# Substitutions in a minibinder against a Nocardia polyketide cyclase

A phenylalanine, the only aromatic residue contributed by a strand, marked the site on the polyketide cyclase from Nocardia mangyaensis. Small serines and alanines followed it, and the site also took in several loops and a helical stretch of aliphatic residues and arginines.

Target sequence: MERHSTIEAPIEFTFRFVADYTNVPNWMFGITAFHPCGEQDAGPGATFDTSFSSGVASAQFQLTAAEWRADELIVLESVSGPYVRAAFAFAAHDPDATRLHVTITYPVTGGVAGRLLKRVSDAIANTAIRHVETSLRREVLAAYALRGQ

Starting binder, 94 residues: DEEEFEELSLFGLRAFQAVKYMLADFADSDDDDDDDLEDEFLNATDNFLDFLDDAYEFFEKQGAPDDYLDFVDFLKSRTEDLLARFYRLLRRRR

The two are predicted to dock like this:
Amino acid sequence: MERHSTIEAPIEFTFRFVADYTNVPNWMFGITAFHPCGEQDAGPGATFDTSFSSGVASAQFQLTAAEWRADELIVLESVSGPYVRAAFAFAAHDPDATRLHVTITYPVTGGVAGRLLKRVSDAIANTAIRHVETSLRREVLAAYALRGQ
Amino acid sequence: DEEEFEELSLFGLRAFQAVKYMLADFADSDDDDDDDLEDEFLNATDNFLDFLDDAYEFFEKQGAPDDYLDFVDFLKSRTEDLLARFYRLLRRRR
């Protein structure tokens, strides 16, 4: 799944917001915990303990920053637990706006689960990733409006 | 197995959240996109209800804990609530 959007904040601010692990539960729904495993909380190799919950099931996994280029790209990839890869690519649209490209990848193992997951329409998948981008946009703009306070 | 049960349950929650947002998008729409959003919501909801029926059958046949069956029933009920709200919005616009 992938999606493009524009956030009306400078690229340096937008990148720093996404890079701050303490913001993640506020814009990535379903995340109930997102904490560094050690003292490194940013940059390549930073690793995070991550929790999802559905009410009847939860998944615990570790995400590592497989790629991290300031103001350009963050890639988080699972190193334990269910496989997931989330890529956030940033480009300046103009000095006060950031173009964001979000890609979320999860391989589905074969069997019944794989067949059931294919029943979901493209509209559901597109709306799900758009919501992540909409929430991120809202949170970045709110933080940007309050900068310096 | 338990990993498959967890995957389907988490996916079900995410898909339900997306359907809920599609209804919110429809509710906020007051322009020429109404017909497209209407069709998109109905198609997605039909597909999701089909998914929920198949997930229930899978959990049942695999002997999954009753909590998984109860969760699917919960999502189905909430989705039917969204459909009821959708049709109320349609009546007000007609």

All structures and binding effects here were computed, and none was measured. Each mutant was made from, and compared with, the working design, meaning the best up to that point. Substitutions always refer to the binder.

## 1. L8W

L8W was predicted to hurt binding. Neither the starting leucine nor the bulkier tryptophan on helix 1 gave a reliably placed complex, so contacts could not explain the result. Leu8 stayed.

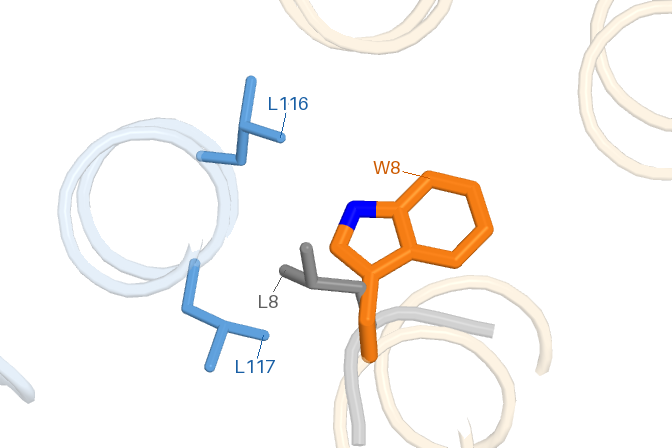
L8W near target Leu116 and Leu117, with the old binder laid onto the new pose, the old side chain gray, the new one orange and target residues blue. These views use one predicted model apiece and draw its polar contacts as dashes; the description keeps to bonds found in a majority of the models.

## 2. M22L/F74L

In silico, M22L/F74L raised affinity greatly, and it became the working design. The binder now had a credible placement. Leu22 on helix 1 grazed target Thr127 and Arg130, and Leu74 on helix 3 grazed target Val56. Such light contacts hardly explained the gain, and neither leucine could be credited alone.

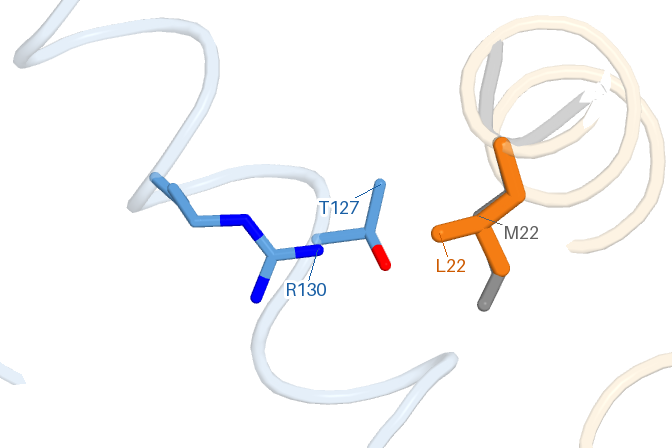
M22L beside target Thr127 and Arg130, with the old binder laid onto the new pose.

## 3. K20N

The binder with K20N fell far below the working design in predicted binding and was dropped. Lys20 on helix 1 had hydrogen-bonded to the backbone of target Ser54. Asparagine may have been too short to reach that backbone, and the placement of the whole binder became uncertain.

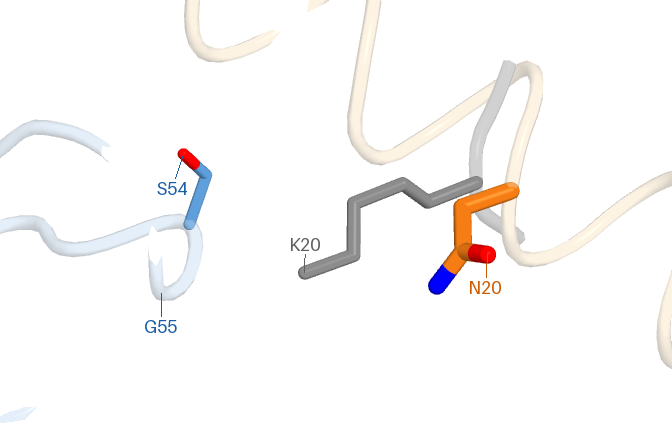
K20N beside target Ser54 and Gly55.

## 4. E4D/F11V/L13F/L22F

E4D/F11V/L13F/L22F was expected to hurt binding badly and was discarded. Along helix 1, Glu4 had rested on target Ala113, Phe11 on Leu117 and Val120, and Leu13 on Phe52, Ser54, Ala57 and Ser58, while Leu22 had skimmed Thr127 and Arg130. The mutant had no dependable placement. Shrinking Phe11 may have left a gap, or enlarging Leu13 may have crowded the strands.

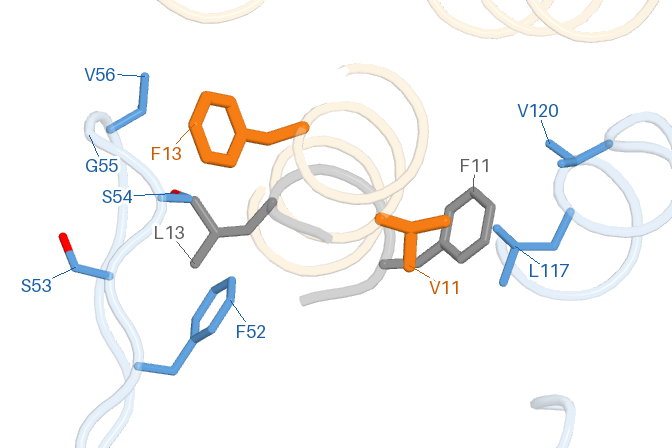
L13F and F11V with target Phe52 through Val56, Leu117 and Val120.

## 5. R14M

R14M raised computed affinity sharply and was carried forward. Arg14 on helix 1 had lain against target Phe52 and Tyr106, whereas methionine met Phe52 and Ile124. Binder Phe11 traded target Val120 for Tyr106 and Ile124, and binder Ala15 picked up Val120, although Phe58 lost target Leu116. A flexible, uncharged side chain probably suited this greasy patch because it avoided the cost of burying a charge.

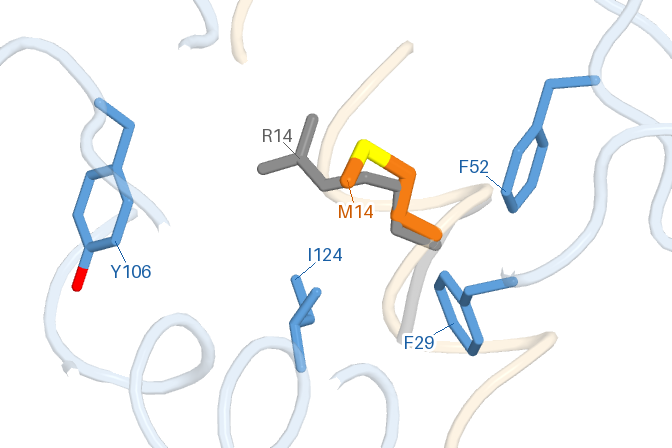
R14M among target Phe29, Phe52, Tyr106 and Ile124.

## 6. E7G/L13M/Q17S/F51Y

The E7G/L13M/Q17S/F51Y mutant underperformed in predicted binding and was set aside. On helix 1, Gly7 lost target Leu117 and only brushed Pro82, Met13 exchanged target Ser54 for Ala59, and Ser17 kept target Phe29 but lost Phe52 and Ser54. Tyr51 on helix 2 gave up target Arg119. The shorter side chains at 7 and 17 plausibly left surface uncovered, though neither was tested alone.

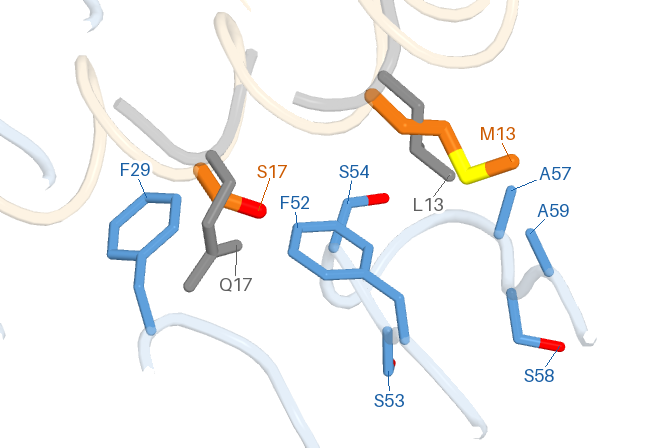
L13M and Q17S beside target Phe29, Phe52 through Ser54 and Ala57 through Ala59.

## 7. L22I/N47M/A55V/L75E

L22I/N47M/A55V/L75E was modelled as very harmful to binding and was rejected. All four positions touched the target only lightly, before and after: 22 at Thr127 and Arg130, 47 around Arg119 and Val120, 55 at Leu116, and 75 at Val56 and then Ala57. Binder Phe11, Ala15 and Phe16 lost some hydrophobic contact, but the size of the drop was unclear from the interface. Glu75 may have disturbed the binder's own packing.

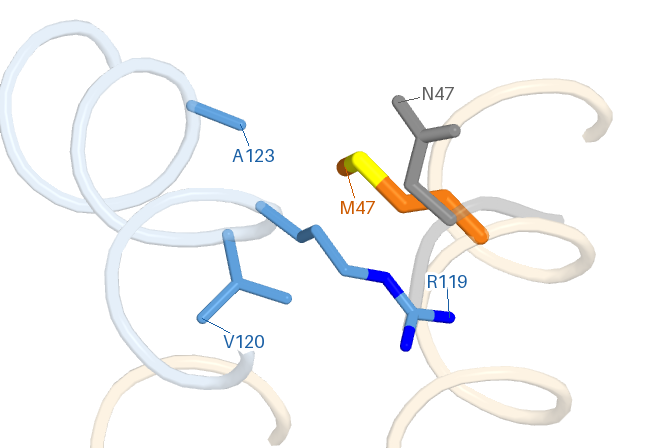
N47M near target Arg119, Val120 and Ala123.

## 8. K20E

In silico, K20E lowered affinity, so lysine remained. Glutamate lost the hydrogen bond to the backbone of target Ser54 and only skimmed Ser54 and Gly55. Binder Leu13 and Phe16 also parted from Ser54. A carboxylate cannot donate a hydrogen bond as lysine does, which may have loosened this edge in the present setting.

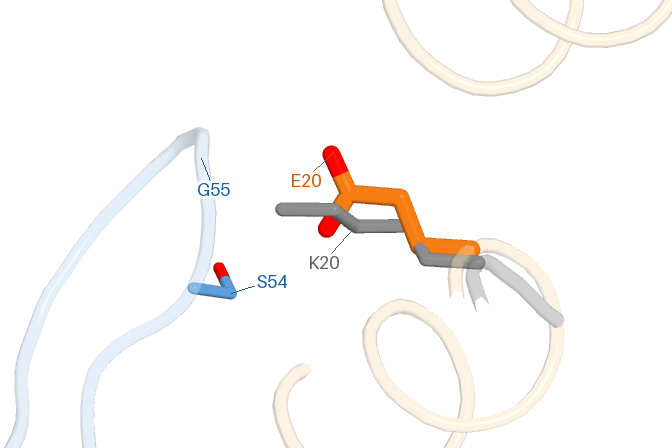
K20E beside target Ser54 and Gly55.

## 9. F51I/D54Y

The binder with F51I/D54Y was predicted to bind more weakly and was not kept. On helix 2, Ile51 exchanged target Arg119 for Leu117. Tyr54 reached target Val112 and Ala113 but forfeited the salt bridge from Asp54 to Arg119. Binder Glu4 and Leu8 also came off target Ala113. The added packing apparently did not make up for these losses.

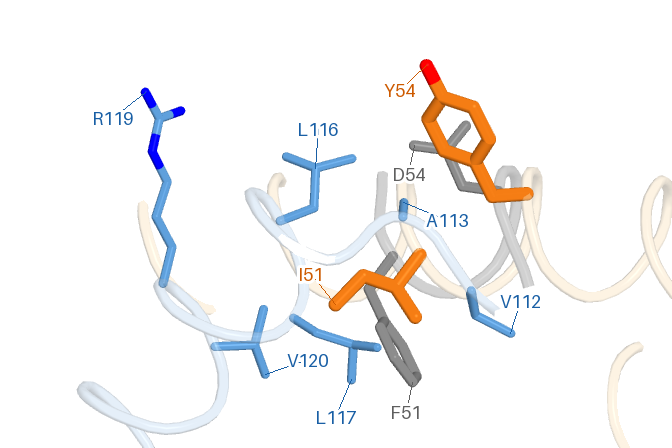
F51I and D54Y against target Val112, Ala113, Leu116, Leu117, Arg119 and Val120.

## 10. Q17K/K20E/Y21V/A44V

Q17K/K20E/Y21V/A44V was predicted to help binding, and all four substitutions were adopted. Lys17 kept the glutamine's partners and added target Gly30. Glu20 lay against target Ser54 and hydrogen-bonded to the backbone of Gly55. Val21 held target Phe29 and Thr127 but released His131, while Val44 on helix 2 settled onto target Ala123.

Since K20E alone had been unfavorable, the other substitutions either outweighed it or changed its surroundings. Lys17, a helical turn away, might have steadied the glutamate.

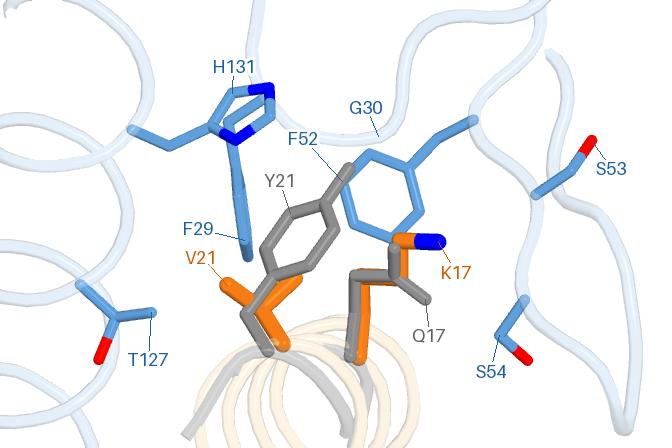
Q17K and Y21V with target Phe29, Gly30, Phe52 through Ser54, Thr127 and His131.

## 11. E6R/D67E

E6R/D67E left computed affinity about the same and was not retained. Glu6 on helix 1 had only brushed target Pro82, and arginine made no lasting contact. Position 67 on helix 3 engaged the target in neither form, so little was at stake at either position.

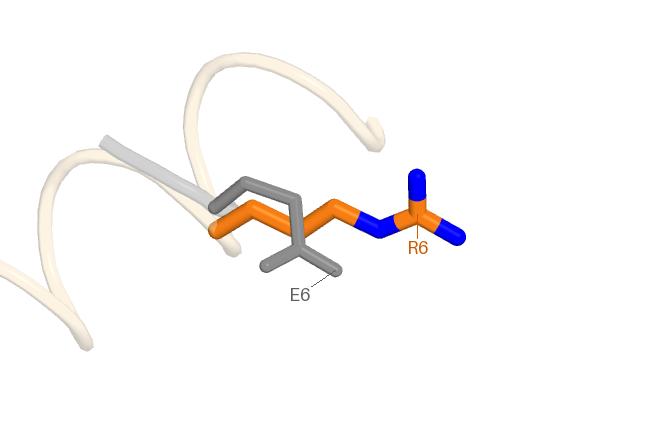
E6R, with no target residue close enough to be drawn.

## 12. F16W/L22Y/F51W/L74F

The F16W/L22Y/F51W/L74F mutant fell far short in predicted binding and was abandoned. Trp16 still covered target Ser54 and Val56, and Phe74 still met Val56. Tyr22 gained a hydrogen bond to target Arg130, and Trp51 gained one to the backbone of target Leu116. However, binder Glu20 lost target Ser54 and Gly55, and Ala15 lost Val120. The combined bulk may have shifted helix 1, at a cost the new bonds could not repay.

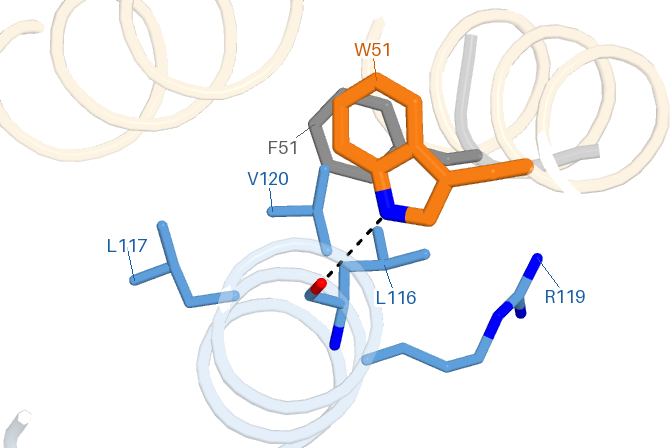
F51W against target Leu116, Leu117, Arg119 and Val120.

## 13. K76H

K76H was expected to make little difference to binding, and Lys76 stayed. Neither side chain on helix 3 made persistent contact with the target. Binder Leu74 slipped off target Val56, suggesting that this contact mattered little.

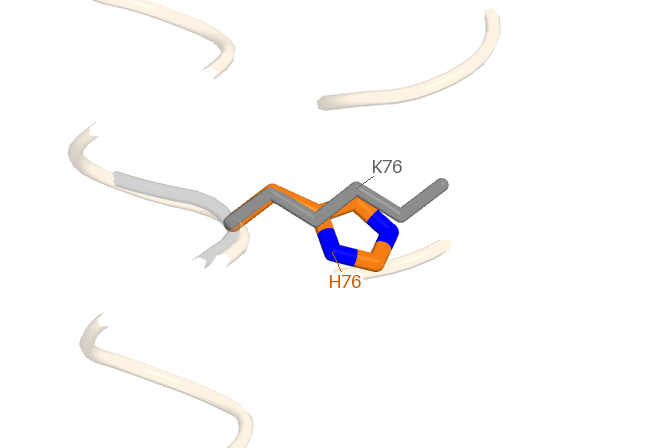
K76H, with no target residue near enough to be shown.

## 14. L10K/L13V/V21I/D50E

In silico, L10K/L13V/V21I/D50E reduced affinity, and it was passed over. Lys10 still lay on target Pro82, but Val13 lost target Ser58 and Ala59, and Ile21 swapped target Thr127 for His131. On helix 2, Glu50 did not preserve the salt bridge from Asp50 to target Arg119. Binder Met14 also lost target Ile124. Thinner packing and the broken ion pair were both plausible causes.

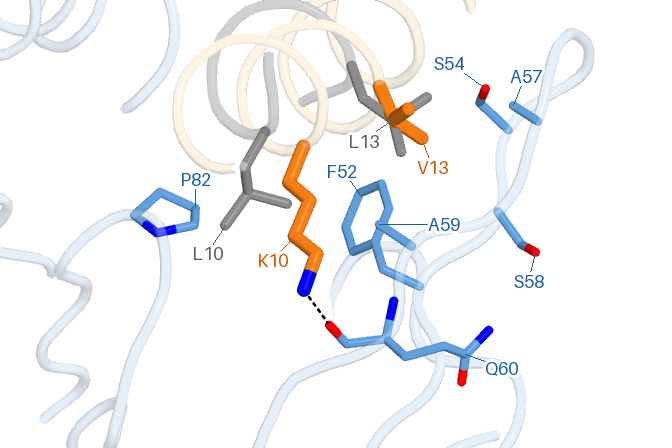
L13V and L10K near target Phe52, Ser54, Ala57 through Gln60 and Pro82.

## 15. E7T/A15G/A18M/F58Y

The binder with E7T/A15G/A18M/F58Y was predicted to outbind the working design and replaced it. Thr7 kept target Pro82 and Leu117, now without a charge. Gly15 gave up target Val120 and only grazed Ile124, while Met18 extended the alanine's contact with target Thr127 to Ala123 and Ile124. Tyr58 on helix 2 added target Ala113 to Val112 and Leu116. Wider coverage of the target's helical surface may have outweighed losses at binder Phe11, Val44 and Leu74, but no substitution was isolated.

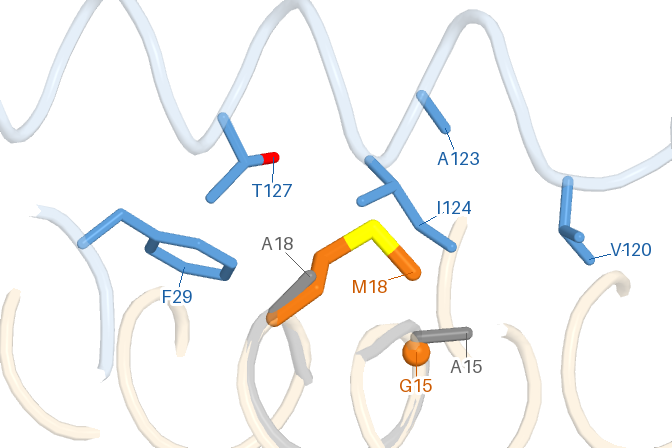
A18M and A15G with target Phe29, Val120, Ala123, Ile124 and Thr127.

## 16. M14W/G15M

M14W/G15M was modelled as a severe blow to binding and was discarded. Trp14 kept target Phe52 and reached Phe29 and Ile104 but left Ile124, while Met15 pressed on target Val120 and Ile124. Binder Leu13 lost target Ala59, Val21 lost Thr127, and Asp50 lost its salt bridge to Arg119. Enlarging two neighbors at once probably overfilled the center of the interface.

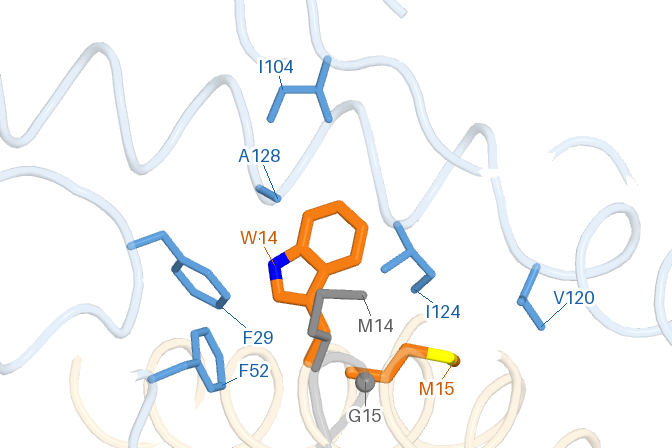
M14W and G15M among target Phe29, Phe52, Ile104, Val120, Ile124 and Ala128.

## The final design and what the target favored

The best design was mutant 15, carrying E7T/R14M/A15G/Q17K/A18M/K20E/Y21V/M22L/A44V/F58Y/F74L. It had a confidently modelled interface and far better predicted binding than the start.

Final sequence: DEEEFETLSLFGLMGFKMVEVLLADFADSDDDDDDDLEDEFLNVTDNFLDFLDDAYEYFEKQGAPDDYLDFVDLLKSRTEDLLARFYRLLRRRR

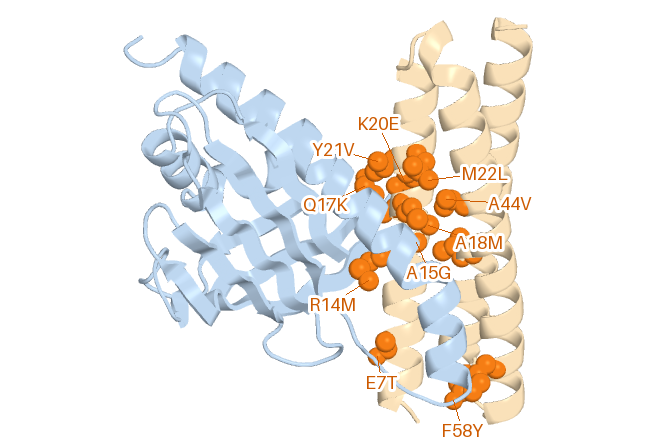
The final complex, with the target pale blue, the binder pale orange and side chains that differ from the start as orange spheres.

The predictions favored a closely fitted hydrophobic face on helix 1. Binder Phe11 covered target Tyr106, Pro107, Leu117, Val120 and Ser121, Leu13 lay along the strands, and Met18 spanned Ala123, Ile124 and Thr127. The clearest single gain came from an uncharged, flexible methionine at 14, between target Phe52 and Ile124. Position 15 stayed small, and a long side chain at 17 reached target Phe29 and Phe52. At 20, the favored designs hydrogen-bonded to the target backbone at Ser54 or Gly55, with glutamate succeeding only alongside other substitutions.

On helix 2, the predictions favored aromatics at 51 and 58 around target Leu116, with Asp50 and Asp54 pairing with target Arg119 and Glu40 with Arg130. They argued against arginine at 14 and asparagine at 20. Less directly, since these came from combined substitutions, they disfavored shrinking 11, 13 or 17, breaking the salt bridges to Arg119, and adding bulk at several positions that already fitted.